The binder covered a surface running along the N-terminal helical region of its target and onto a neighboring loop and strand near the C-terminus. The target was a putative ArsR family transcriptional regulator from Verrucomicrobiota, possibly one domain of it, and the binder was a 63-residue minibinder with two helices. All structures and effects on binding reported here were computed, and none was measured.

Target sequence: MATKKVKADRCVTMLKALADEHRWDIVRTLLAESLSVSQLGERLGMPQPNVSKHLAILRAAGIVVTERVGKEVRGGIAAAFRAELSRNKNRLDLGCCSFDFNAARK

Starting binder: SVDEMIEELMEVMRPVIDLLMSIYGGTEEGRKRMFALMRKAADQFEKTLDELEEMEKEEEENQ

Here is the predicted structure of the unmutated complex.
């Protein structure tokens, strides 16, 4: 009973966090390497406040973690999220959908 | 039961979301539209879950 609702709630949380072209790009970039907010902004052509806003959303969903290093904030993929992807060949199966992080973006 | 409805809702959502993701590789405009539709689907999914949860609470109170 609670398990089915918990799965559905997680699917909603993940869909809302990942159903954005900018957040999708951030996650794919961080899967390849950890970067600071400034580096993400430069790599993706995105203002740093927008990067920070997106990282906060991804952090709340349990997808990324952030760490202050000196005066910069660095983002990386949360260990639990990366472990889940590794078990499923970089696929995230939520029950209500799946995301494939291996596919070419184009 | 409400649990069965939640499970069926998730099973219905899967082919819809998977289809939207498969369209993703078309054009840049198609990707933007796809993500916009996915956000709307997520919002509707959340709303429906909240309604089902309210139905479950009412049934428990009446039993």
């Amino acid at each position: 009973m609670a398990t089915k609702k918990v799965k559905a709630d997680r699917c909603v949380t993940m869909l809302k966090a990942l159903a954005d072209e900018h957040r999708w790009d951030i996650v794919r970039t961080l899967l390849a390497e950890s970067l600071s907010v400034s580096q993400l902004g430069e790599r993706l052509g995105m203002p740093q406040p927008n990067v920070s806003k997106h990282l906060a959303i991804l952090r709340a969903a349990g997808i990324v973690v952030t760490e202050r290093v000196g005066k910069e904030v660095r983002g990386g993929i949360a260990a639990a999220f990366r472990a889940e992807l590794s078990r499923n060949k970089n696929r995230l199966d939520l029950g209500c959908c799946s995301f494939d992080f291996n596919a070419a973006r184009k | 039961s409400v649990d069965e409805m939640i499970e069926e809702l998730m099973e219905v959502m899967r082919p819809v979301i998977d289809l939207l993701m498969s369209i993703y590789g078309g054009t840049e405009e198609g990707r933007k539209r796809m993500f916009a539709l996915m956000r709307k689907a997520a919002d509707q999914f959340e709303k429906t879950l909240d309604e089902l949860e309210e139905m479950e609470k009412e049934e428990e109170e009446n039993q």

At the outset, the binder's first helix ran from the target's Lys4 past Cys96 to Phe99. Its second helix followed the target from Glu21 and Trp24 back through Ala19, Leu15 and Val12 to Lys5. Each variant was built from, and compared with, the best design so far, called the incumbent.

D18Q/F35N reduced predicted affinity. On the binder's second helix, Phe35 had rested against the target's Ala19, Asp20, Glu21 and Trp24, while Asp18 on the first had hydrogen-bonded to the backbone of target Ser98. The variant could not be placed reliably. A small polar asparagine probably covered less surface than the ring, though either replacement could have been responsible.

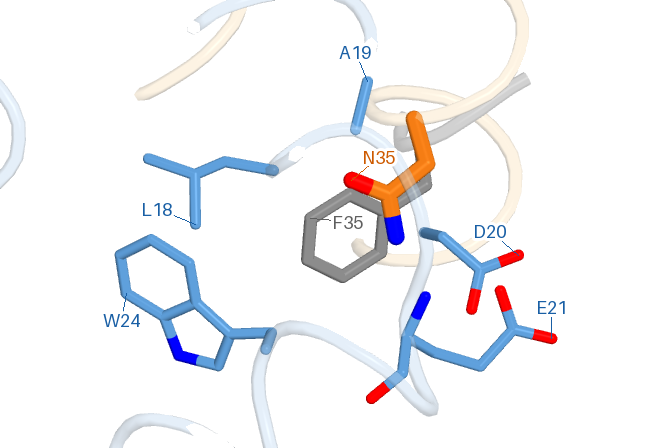
F35N beside target Ala19, Asp20, Glu21 and Trp24, with the old side chain gray, the new one orange and the target's residues blue. Here and below, any dashes link polar atoms that lie close in one sampled model; a bond that most other predictions lack is treated as absent in the text.

With Y24R/F35V, predicted affinity fell. The binder's Tyr24, in the loop between its helices, had no stable contact to lose, which made Phe35 the likelier cause. Valine is hydrophobic but short, and may not have spanned the same patch. No trustworthy complex emerged to check this.

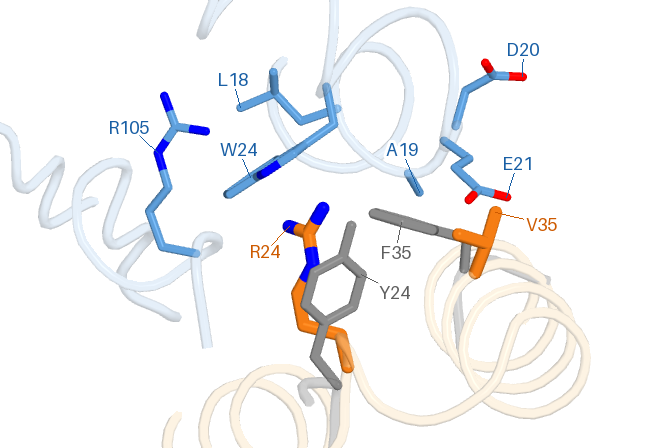
F35V and Y24R, with target Ala19, Glu21, Trp24 and Arg105.

M10H/D18L was expected to reduce affinity. Met10 on the binder's first helix had lain among target Lys7, Ala8, Gly95 and Cys96. A rigid, polar histidine may have fitted poorly there, and leucine could not reproduce the side-chain hydrogen bond of binder Asp18. The binding arrangement was left uncertain.

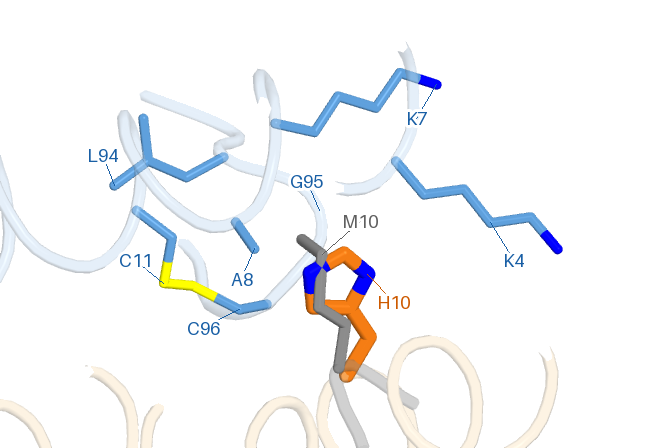
M10H near target Lys7, Ala8, Gly95 and Cys96.

M10E/Y24G left predicted affinity about the same. Of the methionine's target partners, binder Glu10 retained only Cys96, and Gly24 stayed clear of the interface. Elsewhere, binder Asp3 gained a hydrogen bond to the backbone of target Met1, and binder Ile17 reached target Leu15, possibly in compensation. The starting design remained the incumbent.

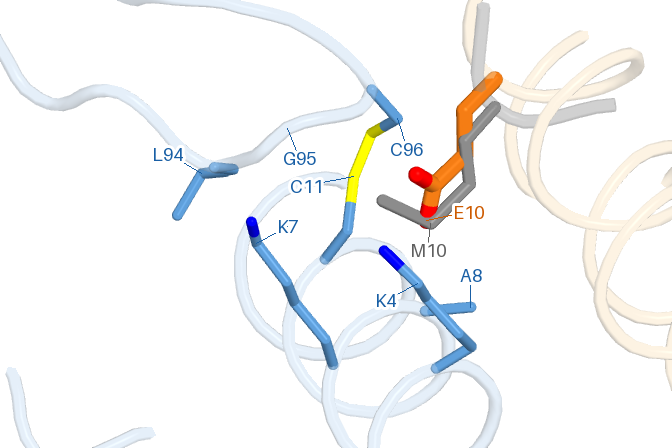
M10E among target Lys7, Ala8, Gly95 and Cys96.

Predicted affinity dropped sharply for K32Y/L49H. On the binder's second helix, Lys32 had leaned against target Glu21, and Leu49 against target Ala8. Removing a positive charge near an acid and putting a polar ring against a methyl group were both plausible costs, but the model gave no dependable placement to separate them.

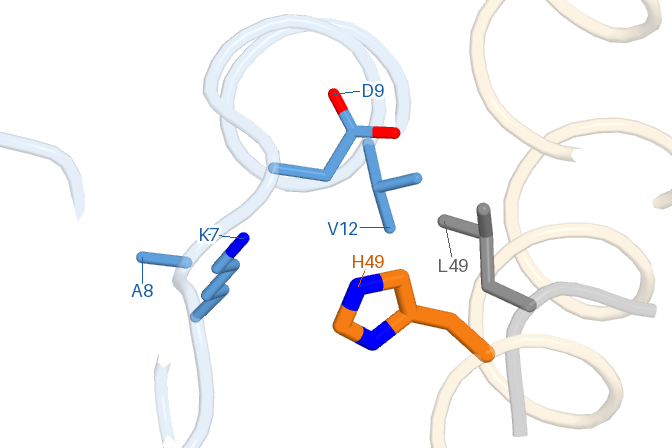
L49H near target Ala8, Asp9 and Val12.

F35L/E46S was expected to reduce affinity. The binder lost its Phe35 ring along with Glu46, farther down the second helix, which had touched target Val12 and formed a salt bridge with target Lys16. Both new side chains were smaller and perhaps left gaps, although the complex was too uncertain to show them.

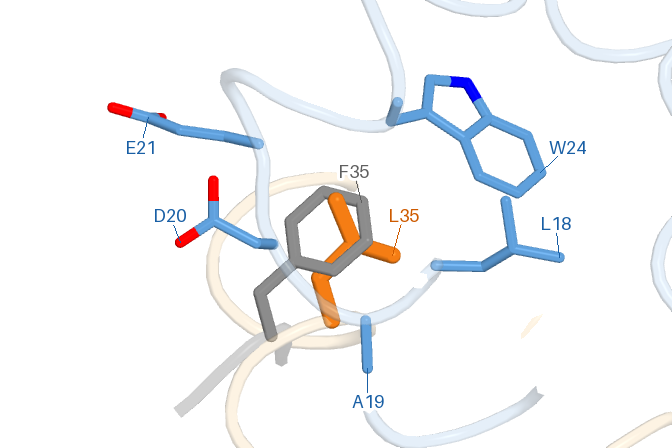
F35L beside target Ala19, Asp20, Glu21 and Trp24.

M10I/Y24T made little difference to predicted affinity and was not kept. Binder Ile10 touched only target Cys96, Thr24 made no lasting contact, and binder Arg14 lost its salt bridge to target Asp93. Together with the glutamate result, this suggested that the methionine's wider reach was dispensable.

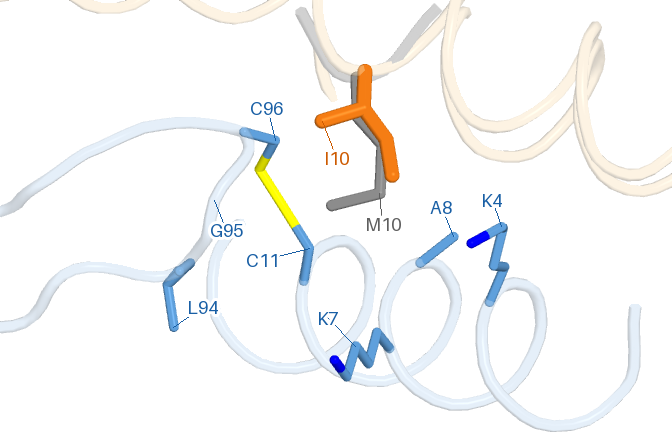
M10I among target Lys7, Ala8, Gly95 and Cys96.

Predicted affinity rose with Y24N/E61A, which became the incumbent. Neither the binder's loop position 24 nor position 61, near the end of the second helix, engaged the target steadily before or after. However, binder Ile17 reached target Leu15, and binder Arg31 hydrogen-bonded to the backbone of target Glu21. Asparagine often suits turns and alanine favors helices, so the benefit may have come indirectly through the binder's shape.

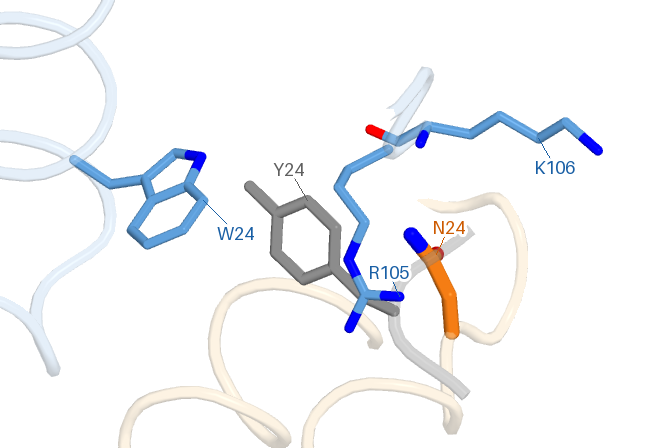
Y24N with target Trp24, Arg105 and Lys106.

M13R/I17M was expected to reduce affinity greatly. On the binder's first helix, Arg13 grazed target Cys96 just as methionine had, and Met17 kept the isoleucine's contacts with target Leu15 and Cys97. Binder Asp18 even gained hydrogen bonds to target Ser98. The contacts did not explain the loss, though a charge in these largely nonpolar surroundings may have been costly.

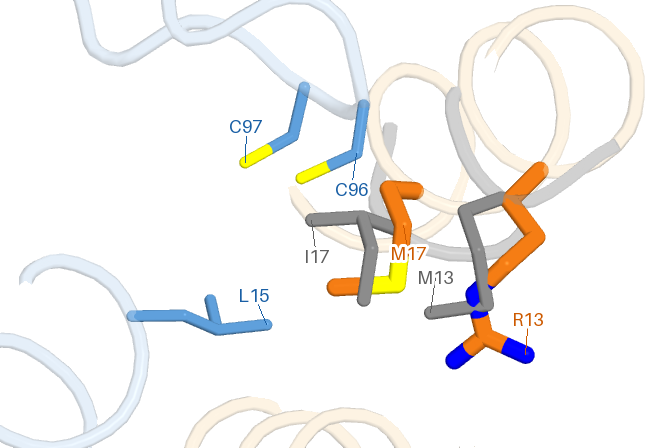
I17M and M13R near target Leu15, Cys96 and Cys97.

E7R/R31K lowered predicted affinity. Arg31 on the binder's second helix had bonded to the backbone of target Glu21 and formed a salt bridge with target Asp25, whereas lysine merely touched Glu21. Arginine's broad guanidinium group probably bridged these sites better. On the first helix, binder Arg7 still met target Lys4, but now brought a like charge to it.

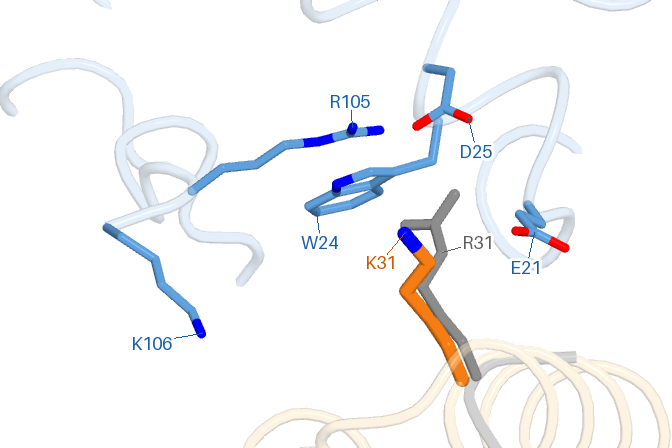
R31K near target Glu21, Trp24 and Asp25.

For E28F/E46D, predicted affinity fell. Binder Phe28 removed an acid close to target Glu21 but made only glancing contact. Binder Asp46 preserved the interactions with target Val12 and Lys16, and binder Asp43 added a salt bridge to that lysine. These changes looked benign and did not account for the result.

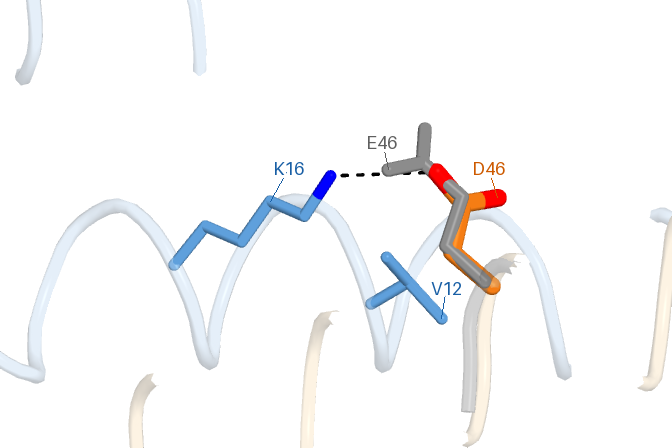
E46D beside target Val12 and Lys16.

L49F/E51M was expected to enhance affinity and became the incumbent, retaining Y24N/E61A. Binder Leu49 had touched only target Ala8, while phenylalanine spread across Lys5, Ala8 and Val12. Binder Met51, like the glutamate before it, had no steady partner, so the broader ring was the likelier contributor, although it was not tested alone. Binder Asp43 and Asp50 gained salt bridges to target Lys16 and Lys5, respectively, and binder Asp3 bonded to the backbone of target Lys4. In exchange, binder Met10 left target Gly95, Phe45 left target Cys11, and Arg31 lost its hydrogen bond to the backbone of target Glu21.

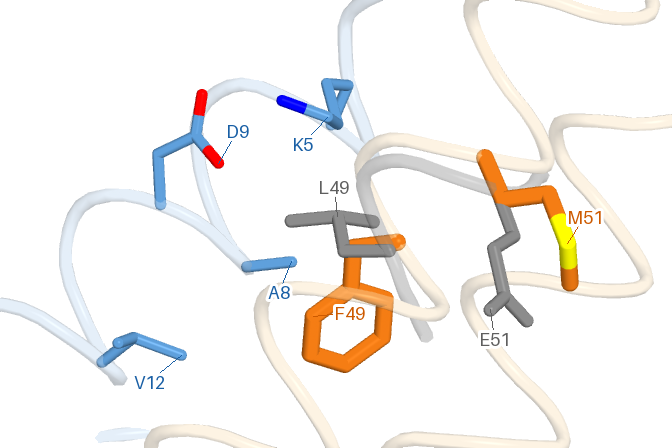
L49F and E51M, with target Lys5, Ala8, Asp9 and Val12.

M13R/K47R brought a large fall in predicted affinity, and no reliable complex was obtained. Binder Met13 had contacted target Cys96, whereas Lys47 on the second helix had no stable partner. Because K47R conserved charge, suspicion again fell on arginine at position 13.

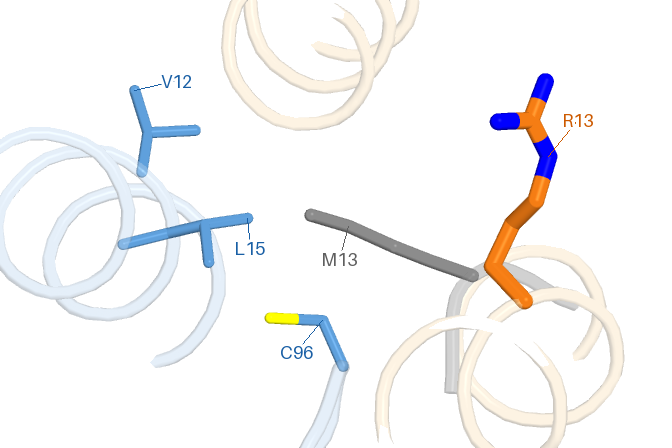
M13R near target Val12, Leu15 and Cys96.

Predicted affinity also fell steeply with M13R/F45L, whose position on the target was unresolved. Besides exchanging the methionine next to target Cys96 for a charged residue, this variant shrank binder Phe45 on the second helix. That ring no longer touched the target steadily, but it may have supported the binder's own core.

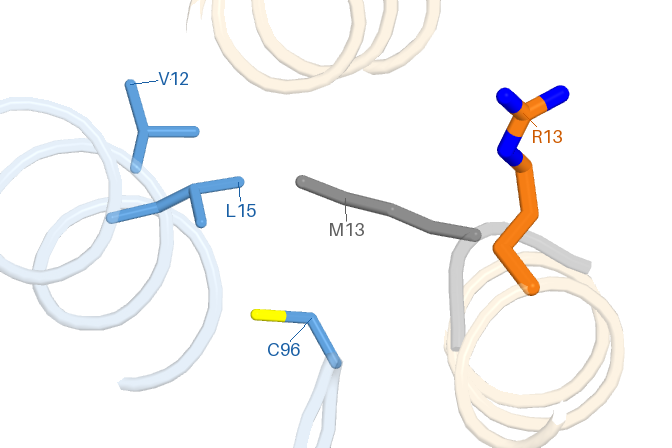
M13R with target Val12, Leu15 and Cys96.

F45L/D50N was expected to reduce affinity substantially. Binder Asp50 had formed a salt bridge with target Lys5 despite lying near target Asp9, and neutral asparagine made no lasting contact. Binder Leu45 reached target Cys96, but binder Met13 lost touch with that cysteine and Arg14 lost its backbone hydrogen bond to it. A few contacts appeared elsewhere, yet the missing charge, the rearrangement around Cys96, or both apparently outweighed them.

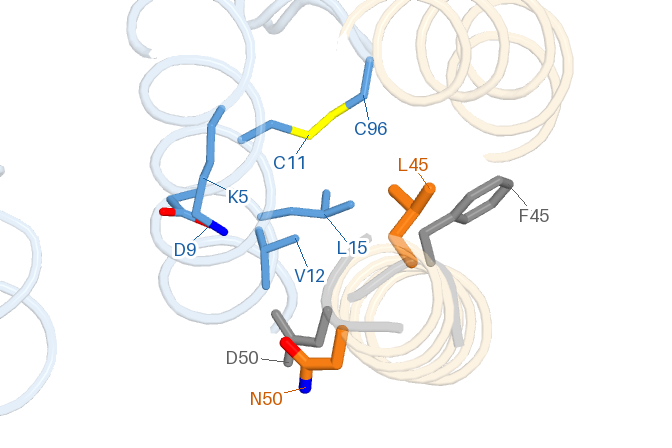
F45L and D50N, with target Lys5, Asp9, Val12 and Cys96.

F35Y/E53Q reduced predicted affinity. Binder Tyr35 kept target Ala19, Asp20 and Glu21 but lost Trp24, and nearby binder Arg31 lost its hold on target Glu21 and Asp25. Farther along the second helix, binder Gln53 still touched target Lys5 but could not form the glutamate's salt bridge. Either the added hydroxyl or the neutralized acid could have contributed.

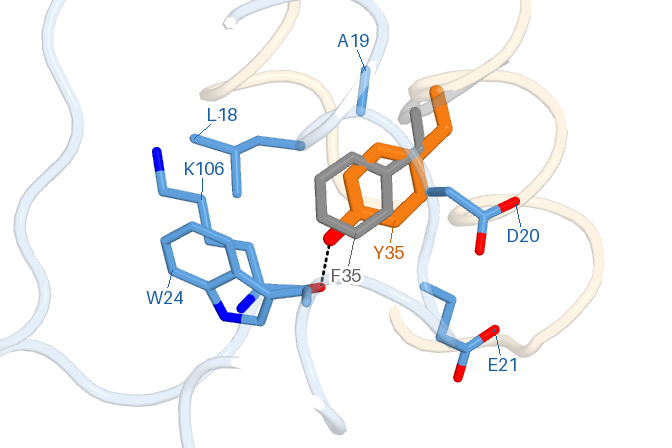
F35Y beside target Ala19, Asp20, Glu21 and Trp24.

With E7S/F35M, predicted affinity fell a long way. Binder Ser7 remained against target Lys4 but gave up the glutamate's salt bridge. Binder Met35 reached the same target residues as phenylalanine, so any cost there presumably came from how closely a flexible chain fitted compared with a flat ring.

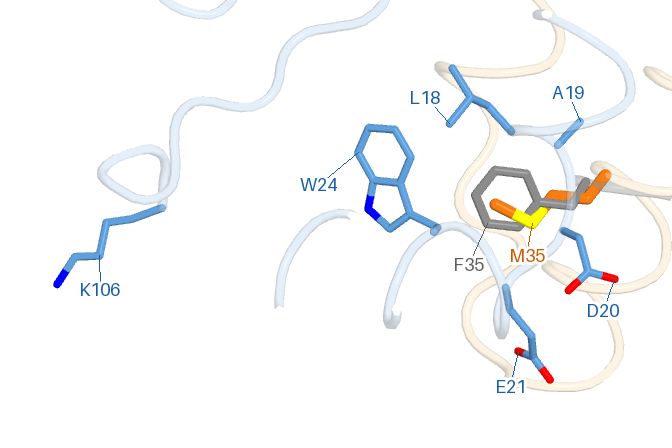
F35M beside target Ala19, Asp20, Glu21 and Trp24.

E7W/F35Y was expected to reduce affinity severely, and its placement was unreliable. Tryptophan removed the binder's salt bridge to target Lys4 and added bulk, while tyrosine again altered the ring by target Trp24. Both variants that removed the Glu7 salt bridge alongside a Phe35 replacement had thus suffered large predicted losses.

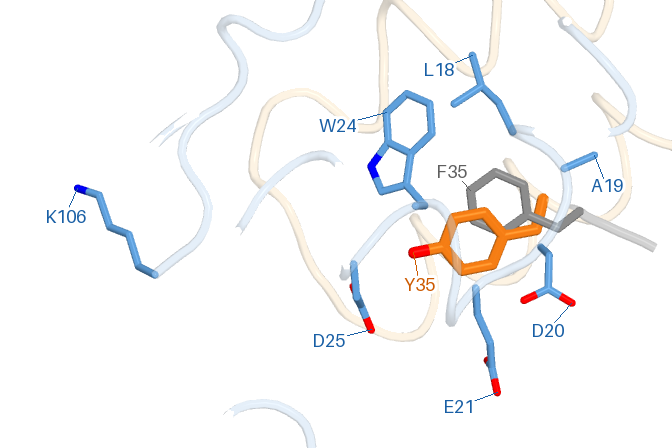
F35Y near target Ala19, Glu21, Trp24 and Asp25.

M21Q/E46K raised predicted affinity and became the incumbent. On the binder's first helix, Gln21 traded the methionine's contact with target Phe99 for a hydrogen bond to the backbone of target Ser98. Binder Lys46 kept contact with target Val12 and formed a salt bridge with target Asp9 in place of the glutamate's bridge to Lys16, although it came close to the like charge of target Lys5. Binder Asp43 still paired with target Lys16, so the reversal may have engaged a new partner at little cost. The shares of the two replacements were not separated.

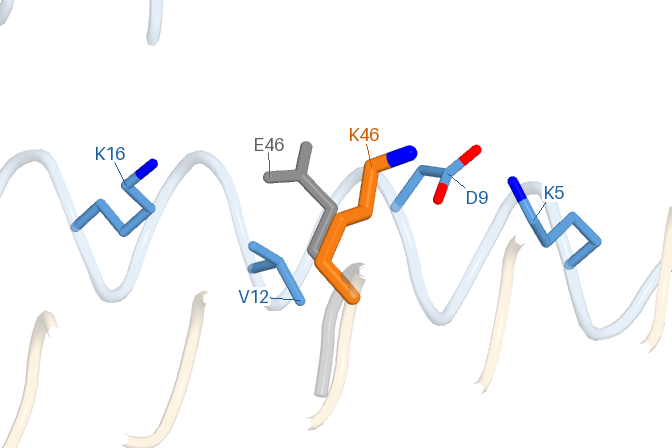
E46K among target Lys5, Asp9, Val12 and Lys16.

This was the best design overall, carrying M21Q/Y24N/E46K/L49F/E51M/E61A. Its modelled interface was confident, and its predicted affinity was far above that of the start.

Final binder: SVDEMIEELMEVMRPVIDLLQSINGGTEEGRKRMFALMRKAADQFKKTFDMLEEMEKEEEANQ

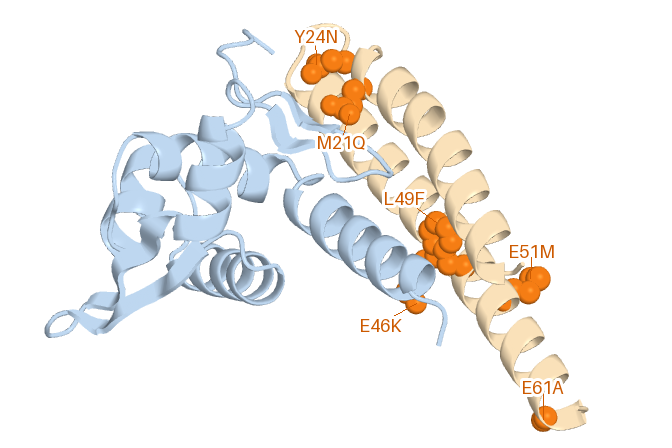
The whole final complex, with the target pale blue, the binder pale orange and side chains that differ from the start as orange spheres.

The predictions favored a binder with phenylalanine at position 35, over target Ala19 through Trp24, and at position 49, over target Lys5, Ala8 and Val12. Between them, the binder's nonpolar Met13, Ile17, Met38 and Ala42 covered target Leu15, Ala19, Cys96, Cys97 and Phe99. Binder Arg14, Gln21 and Arg39 supplied hydrogen bonds to the target's backbone. Of these residues, Arg14, Met38, Arg39 and Ala42 were never varied.

Around this center, the predictions favored charges matched to their local partners. Binder acids at 7, 43, 50 and 53 met the target's Lys4, Lys16 and Lys5, while binder Arg31 met target Asp25 and binder Lys46 met target Asp9. Binder position 10 tolerated glutamate or isoleucine, and loop position 24 accepted smaller residues.

The changes to avoid were replacing binder Phe35, even with tyrosine, placing arginine at 13, shrinking Phe45, putting histidine at 49, swapping Arg31 for lysine, and removing the acids facing target Lys4 and Lys5. Because every variant carried two replacements, these preferences remained inferences, best supported where the same position recurred with different partners, as with Phe35 and Met13.